# An antibody Fv against an FeS cluster biogenesis protein

The target is an FeS cluster biogenesis domain-containing protein from unclassified Dehalococcoidia.

Target sequence, possibly a single domain of the protein: MINVTEGAKKELERLLTTTVNWPEARLRLIDRGNGVLGMGVDIETPGDEIVEYEGKPVLVIEPRLANNQEGITLDVDETAGIVEIVIIEGARA

Starting Fv, with heavy (HC) and light (LC) chains each numbered sequentially: VH: EVQLVESGGGLVQPGGSLRLSCAASGYTENADETNWVRQAPGKGLEWVGWIFETSRVTTYAADFKRRFTFSLDTSKSTAYLQMNSLRAEDTAVYYCAKLILILGRGNYPILVWGQGTLVTVSS VL: DIQMTQSPSSLSASVGDRVTITCSASQDINKYLNWYQQKPGKAPKVLIYFANKLQSGVPSRFSGSGSGTDFTLTISSLQPEDFATYYCQQRYGPRSTFGQGTKVEIK

All structures and binding effects here are computed estimates that only experiments could confirm.

## The loops around target Trp22, Val41 and Asp42

Step 1 makes HC Phe52Gly + HC Gly104Pro + HC Tyr108Leu + LC Tyr32Gln, and the result is a large predicted loss. In the parent sequence, HC Phe52 rests against target Trp22, Val41, Asp42 and Ile43, while LC Tyr32 covers target Asn21, Trp22 and Pro23. The variant cannot be placed reliably. Removing both rings from around target Trp22 may be responsible, though proline could also distort HC CDR3.

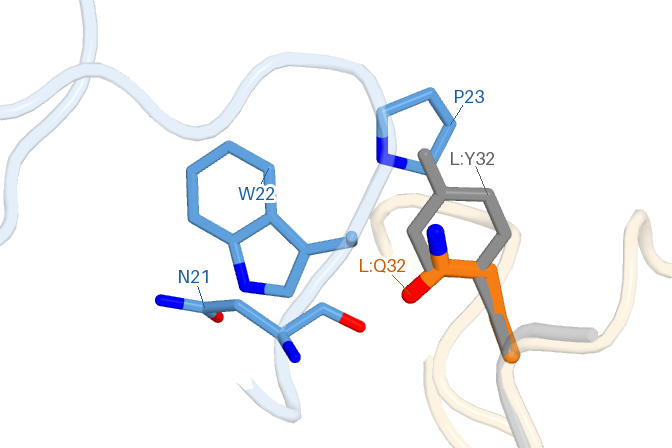
LC Tyr32Gln, overlaid on the parent complex beside target Asn21, Trp22 and Pro23, with the old side chain gray, the new one orange and target residues blue. The close-ups each come from a single predicted structure, whose polar contacts are dashed; the discussion ignores those that don't recur across predictions.

Step 2 tries HC Phe52Thr + HC Val57Gly + HC Leu101Met + LC Phe50Tyr. Predicted affinity is lower, and no dependable binding arrangement emerges. In the parent, HC Val57 touches target Ile43, HC Leu101 lies along target Met39 to Val41, and LC Phe50 meets target Thr17. Shrinking HC positions 52 and 57 together plausibly strips away cover for target Ile43.

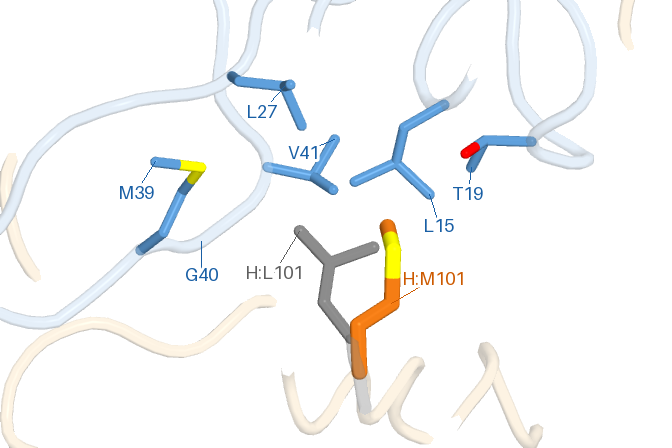
HC Leu101Met, overlaid on the parent complex near target Leu27, Met39, Gly40 and Val41.

With HC Asp32Glu + HC Ser55Thr + HC Arg105Lys + LC Phe50Pro in step 3, the modelled interaction gets weaker. The longer HC Glu32 gives up aspartate's hydrogen bond to the backbone of target Val41. HC Thr55 still bonds to target Asp42, but no longer through its backbone. HC Lys105 keeps the contact with target Ile82, and LC Pro50 trades target Thr17 for Asn21. The lost bonds may outweigh those gained elsewhere.

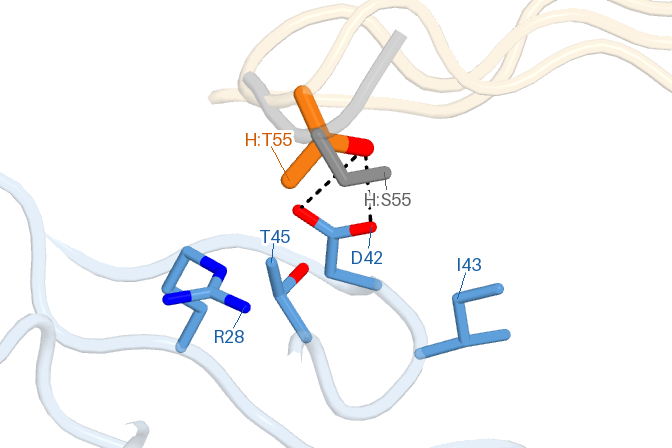
HC Ser55Thr with target Arg28, Asp42, Ile43 and Thr45.

Step 4 combines HC Leu101Gln + HC Asn107Met + HC Tyr108Asp + LC Tyr92Leu, for a much lower predicted affinity. The parent's HC Asn107 hydrogen-bonds to Glu11 and Arg14 on the target's helix, and LC Tyr92 leans on target Pro23. The variant's position is uncertain. Methionine lacks asparagine's bonding amide, and glutamine brings a polar group to the nonpolar patch under HC position 101, so either could contribute.

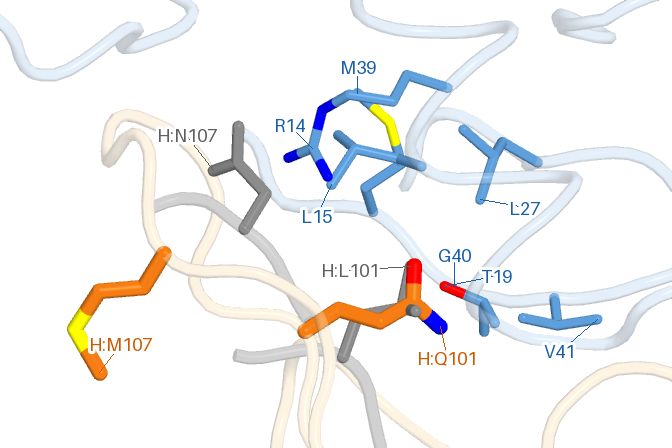
HC Leu101Gln + HC Asn107Met near target Arg14, Leu15, Met39 and Val41.

Step 5 is HC Ser55Val alone, and the modelled interaction gets far weaker. Serine hydrogen-bonds to target Asp42 through both backbone and side chain, whereas the valine variant finds no convincing fit. Valine removes the hydroxyl and adds a branch, which suggests that this site favors a small hydrogen-bond donor.

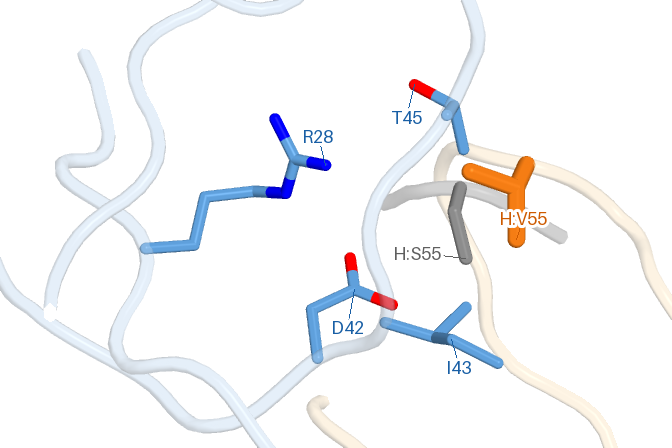
HC Ser55Val, overlaid on the parent complex beside target Asp42 and Ile43.

## LC CDR1 and HC CDR2

Step 6, LC Asn34Ile, leaves predicted affinity about the same. Asparagine touches target Val20, while isoleucine makes no lasting target contact. Elsewhere, HC Asn107 gains a bond to the backbone of target Val83 and HC Arg105 leaves target Ile82. The original contact seems to matter little, and the parent sequence stays.

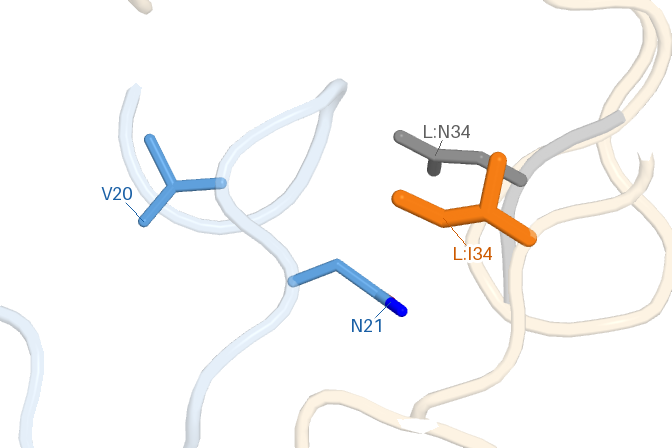
LC Asn34Ile with target Val20 and Asn21.

HC Ser55Arg, in step 7, gives a predicted loss. Arginine forms a salt bridge with target Asp42 and a hydrogen bond to target Thr45, but it loses serine's backbone bond and puts positive charge near target Arg28. HC Thr54 and HC Val57 also lose hold of target Arg28 and Ile43, respectively. Repulsion and a disturbed loop probably cost more than the salt bridge returns.

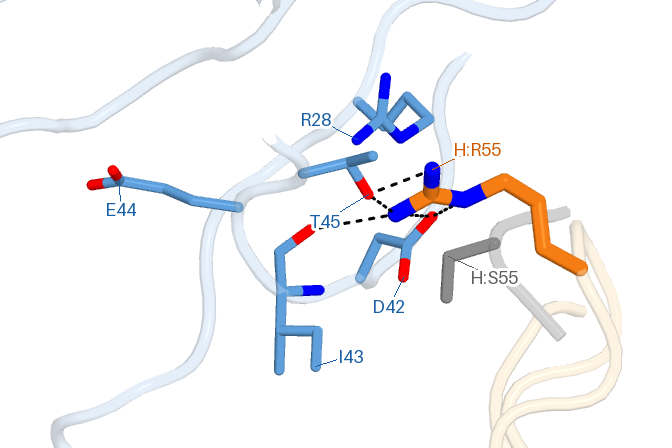
HC Ser55Arg among target Arg28, Asp42 and Thr45.

Step 8 introduces HC Phe52Trp + HC Ser55Asn + HC Arg105Phe + LC Tyr32Pro. Predicted affinity falls sharply, and the complex is poorly defined. The mutations disturb the bonds to target Asp42, the contact with target Ile82 and both aromatic residues named in step 1 as neighbors of target Trp22. Their separate effects cannot be untangled.

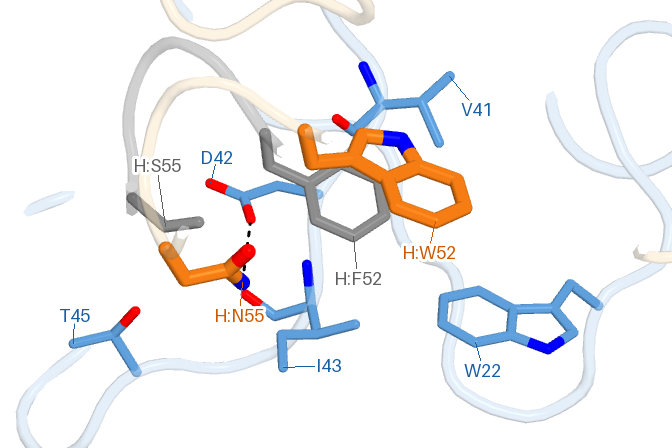
HC Phe52Trp + HC Ser55Asn with target Trp22, Val41, Asp42 and Ile43.

Step 9 isolates HC Phe52Asn, and the modelled interaction weakens. Phenylalanine spans target Trp22 and the stretch from Val41 to Ile43, while the asparagine variant has no trustworthy placement. A short polar side chain probably offers too little nonpolar surface to the target's tryptophan.

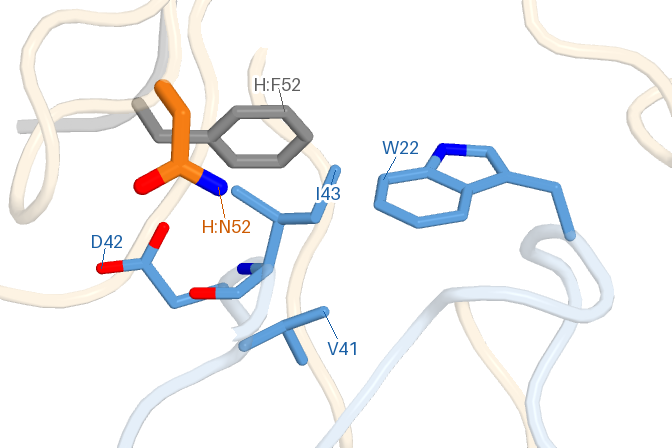
HC Phe52Asn, overlaid on the parent complex near target Trp22, Val41, Asp42 and Ile43.

In step 10, HC Thr54Asp + HC Val57Ala + HC Leu101Gln + LC Tyr92Gly brings a large predicted loss. The parent residues contact target Arg28, Ile43, Met39 to Val41, and Pro23, respectively; the variant's contacts cannot be read with confidence. Each replacement is smaller or more polar, so lost nonpolar contact is a reasonable guess.

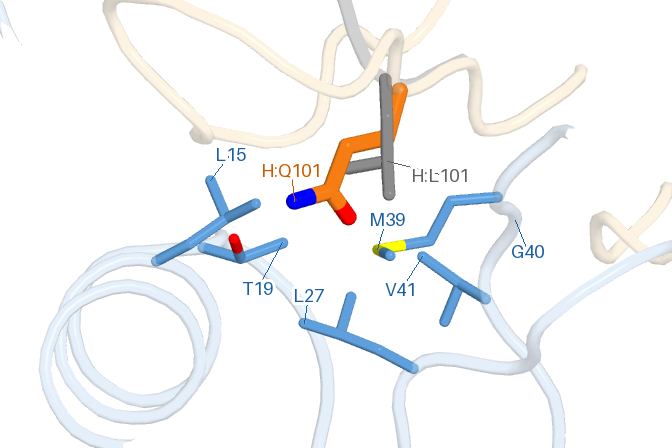
HC Leu101Gln, overlaid on the parent complex near target Leu27, Met39, Gly40 and Val41.

Step 11 makes HC Phe52Leu, and predicted affinity is higher. Leucine keeps target Trp22 and Asp42 while releasing Val41 and Ile43. Nearby, HC Thr54 gains a backbone hydrogen bond to target Asp42 and HC Ser55 reaches target Ile43, although some contacts elsewhere fade. A slimmer side chain may let the loop settle closer while still covering the tryptophan. This variant becomes the parent sequence.

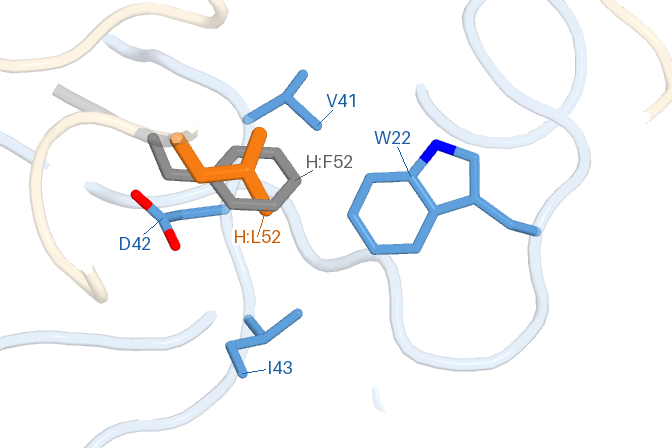
HC Phe52Leu with target Trp22, Val41, Asp42 and Ile43.

Step 12 adds HC Ser55Pro + HC Pro109Thr + LC Tyr49Ser, and the modelled interaction becomes much weaker. Proline, with neither a backbone NH nor a hydroxyl, touches target Asp42 without bonding to it. The binder shifts, and HC Thr54 loses its own bond to that aspartate. HC Thr109 stays on target Thr19 and LC Ser49 bonds to the backbone of target Thr18. Given step 5, the loss of serine is the likeliest cause.

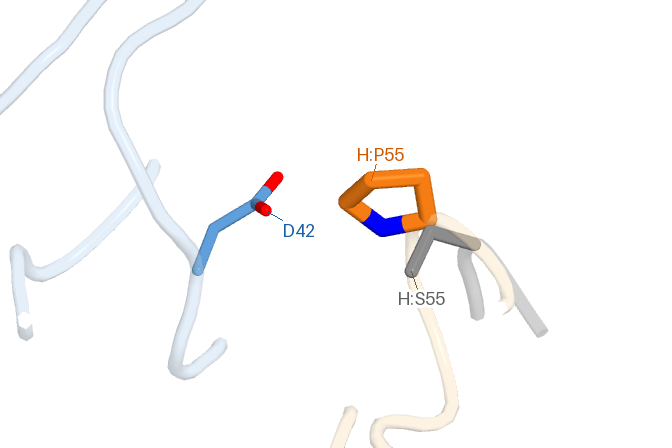
HC Ser55Pro beside target Asp42, with the parent binder overlaid on the variant's position.

## The HC loops along the target's strands and helix

Step 13 brings in HC Glu29Tyr + HC Thr54Tyr + HC Leu101Ile, giving a predicted gain. HC Tyr54 keeps threonine's contacts with target Arg28 and Asp42, extends to target Thr45 and hydrogen-bonds to target Glu62. HC Ile101 retains target Met39 and Gly40 and adds the hydrophobic Leu15 and Leu27. HC position 29 only grazes the target before and after. The longer reach at 54 and fuller fit at 101 are plausible causes, though neither is isolated. All three mutations enter the parent sequence.

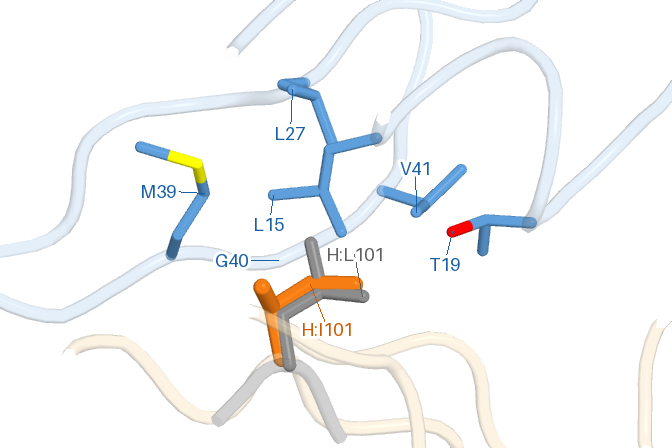
HC Leu101Ile among target Leu15, Leu27, Met39 and Gly40.

With HC Leu99Ile + HC Arg105Pro + HC Tyr108Arg + HC Pro109Ala in step 14, the modelled interaction gets stronger. HC position 99 moves from target Thr19 to Val20, and 105 from target Ile82 to Glu84, while 108 remains peripheral. HC Ala109 has the backbone NH that proline lacks, and its backbone now bonds to target Thr19. HC Tyr29 and HC Asn30 gain hydrogen bonds to target Arg32, as HC Asp32 loses a salt bridge to it and HC Tyr54 loses its backbone bond to target Asp42. The gain may reflect a better overall seating of the loops, and the whole set is carried forward.

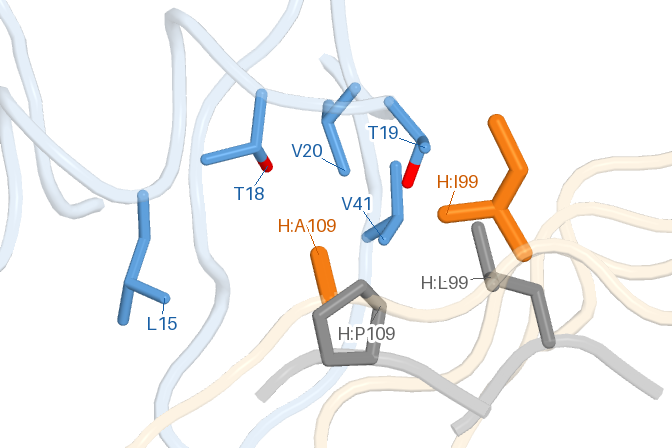
HC Pro109Ala + HC Leu99Ile near target Thr18, Thr19 and Val20.

Step 15 tries HC Val57Asp + HC Asn107Tyr + HC Ala109Tyr, with no clear change in predicted affinity. HC Asp57 still touches target Ile43. HC Tyr107 keeps the bond to target Glu11 but drops those to target Arg14 and the backbone of Val83 and Ile85. HC Tyr109 gives up the backbone bond to target Thr19, lies against the helix and bonds to target Arg14. New surface contact seems to balance lost hydrogen bonds, and the parent sequence stands.

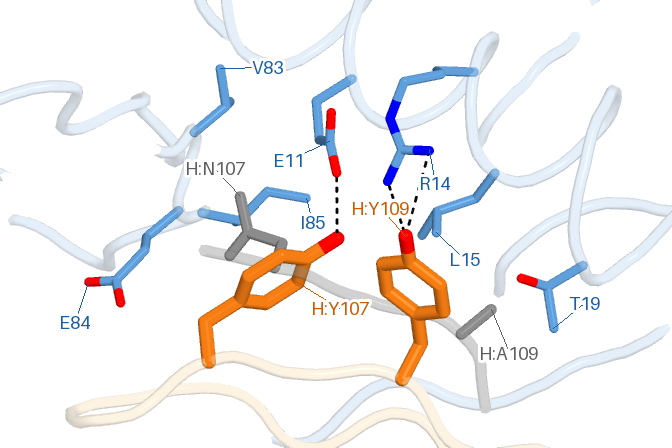
HC Asn107Tyr + HC Ala109Tyr near target Glu11, Arg14, Thr19 and Ile85, with the parent binder overlaid on the variant's position.

Step 16 makes HC Asn30Met + HC Glu33Gly + LC Tyr92Trp, and predicted affinity is lower. Methionine stays near target Arg32 and Gly38 but lacks asparagine's bonds to target Arg32 and the Met39 backbone. Glycine loses glutamate's bond to target Trp22 and most of its contact with target Val41. LC Trp92 still meets target Pro23, so the missing HC CDR1 hydrogen bonds are the likelier explanation.

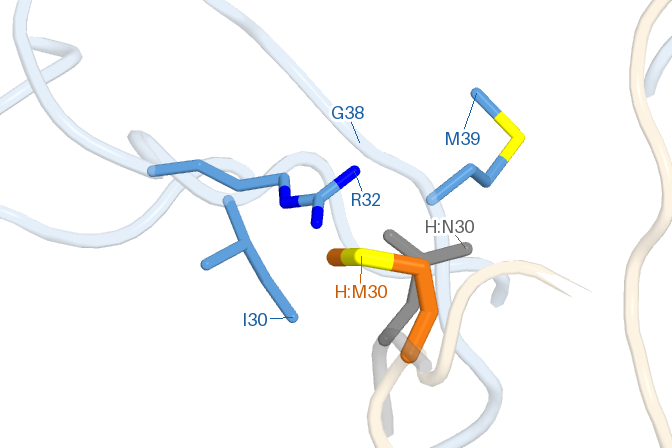
HC Asn30Met with target Arg32, Gly38 and Met39.

## The contacts at target Asn21, Trp22 and Asp42

HC Ser55Lys + HC Gly104Asn + HC Gly106Met + LC Arg91Thr, in step 17, produces a large predicted loss. In the parent, HC Gly106 pairs backbone to backbone with target Val83, and LC Arg91 bonds to target Asn21 while lying against Trp22. The variant has no well-defined binding mode. Replacing HC Ser55 is again suspect, but the HC CDR3 turn may also need its glycines.

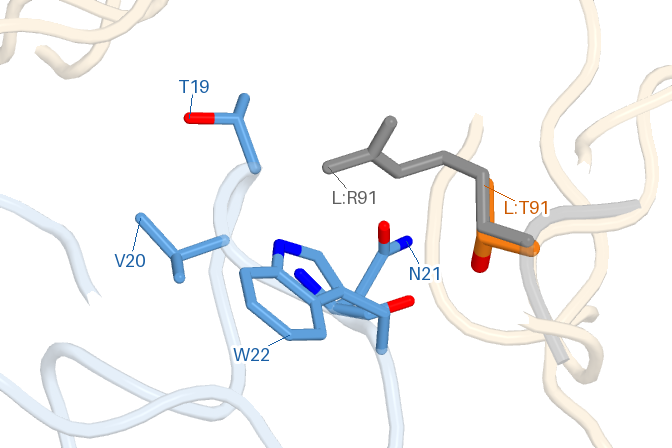
LC Arg91Thr, overlaid on the parent complex beside target Asn21 and Trp22.

Step 18 is HC Leu52Arg, and the modelled interaction is essentially unchanged. Arginine keeps target Trp22 and Asp42 but lets go of Ile43. Target Trp22 loses a hydrogen bond from HC Glu33 and gains one from the backbone of LC Gly93. Arginine's long aliphatic stem may stand in for leucine in a way that the short asparagine cannot. Leucine stays.

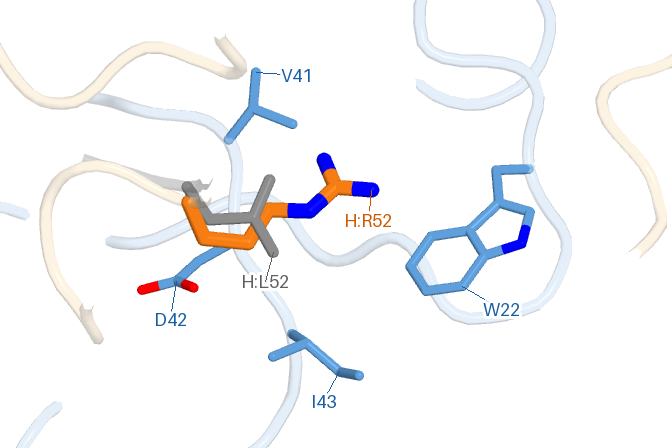
HC Leu52Arg with target Trp22, Val41, Asp42 and Ile43.

## The whole interface

The best design is the one from step 14, with a confidently modelled interface and a predicted affinity far above that of the start. It carries HC Glu29Tyr + HC Phe52Leu + HC Thr54Tyr + HC Leu99Ile + HC Leu101Ile + HC Arg105Pro + HC Tyr108Arg + HC Pro109Ala, and the LC is unchanged.

Final sequence: VH: EVQLVESGGGLVQPGGSLRLSCAASGYTYNADETNWVRQAPGKGLEWVGWILEYSRVTTYAADFKRRFTFSLDTSKSTAYLQMNSLRAEDTAVYYCAKIIIILGPGNRAILVWGQGTLVTVSS VL: DIQMTQSPSSLSASVGDRVTITCSASQDINKYLNWYQQKPGKAPKVLIYFANKLQSGVPSRFSGSGSGTDFTLTISSLQPEDFATYYCQQRYGPRSTFGQGTKVEIK

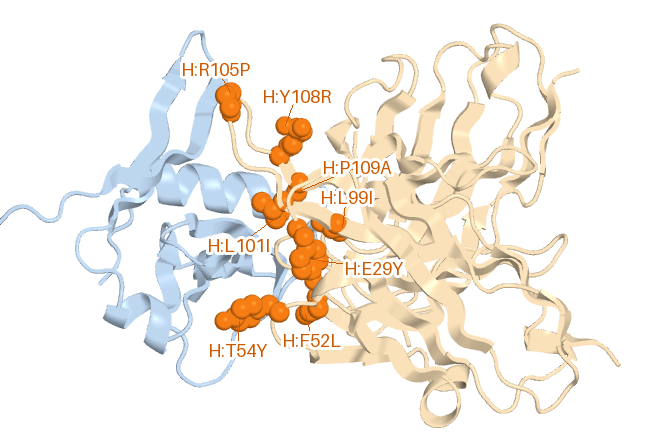
The final complex, with the target pale blue, the binder pale orange and the side chains that differ from the start as orange spheres.

The predictions most clearly favor a small hydrogen-bonding serine at HC position 55, facing target Asp42. At HC position 52, against target Trp22, they favor a medium-to-long aliphatic stretch: leucine improves on phenylalanine, and arginine is tolerated. HC Trp50, LC Tyr32 and LC Arg91 complete the enclosure of that tryptophan.

Other preferences rest on combined mutations and are less certain. The favored design has a branched hydrophobe at HC position 101 for target Leu27 and Met39 to Val41, and a tyrosine at HC position 54 that reaches past target Arg28 to Glu62. Polar HC Asn30 and HC Glu33 supply hydrogen bonds to target Arg32 and Trp22. In HC CDR3, Gly106, Asn107 and Ala109 bond to the target's Val83 to Ile85 strand, its helix and Thr19, though tyrosines at 107 and 109 are tolerated together.

The predictions argue against replacing HC Ser55, even with a positive residue that pairs with target Asp42, since target Arg28 lies close by. They also disfavor a short polar residue at HC position 52 and, more tentatively, glutamine at HC position 101 or the removal of hydrogen-bonding side chains from HC CDR1.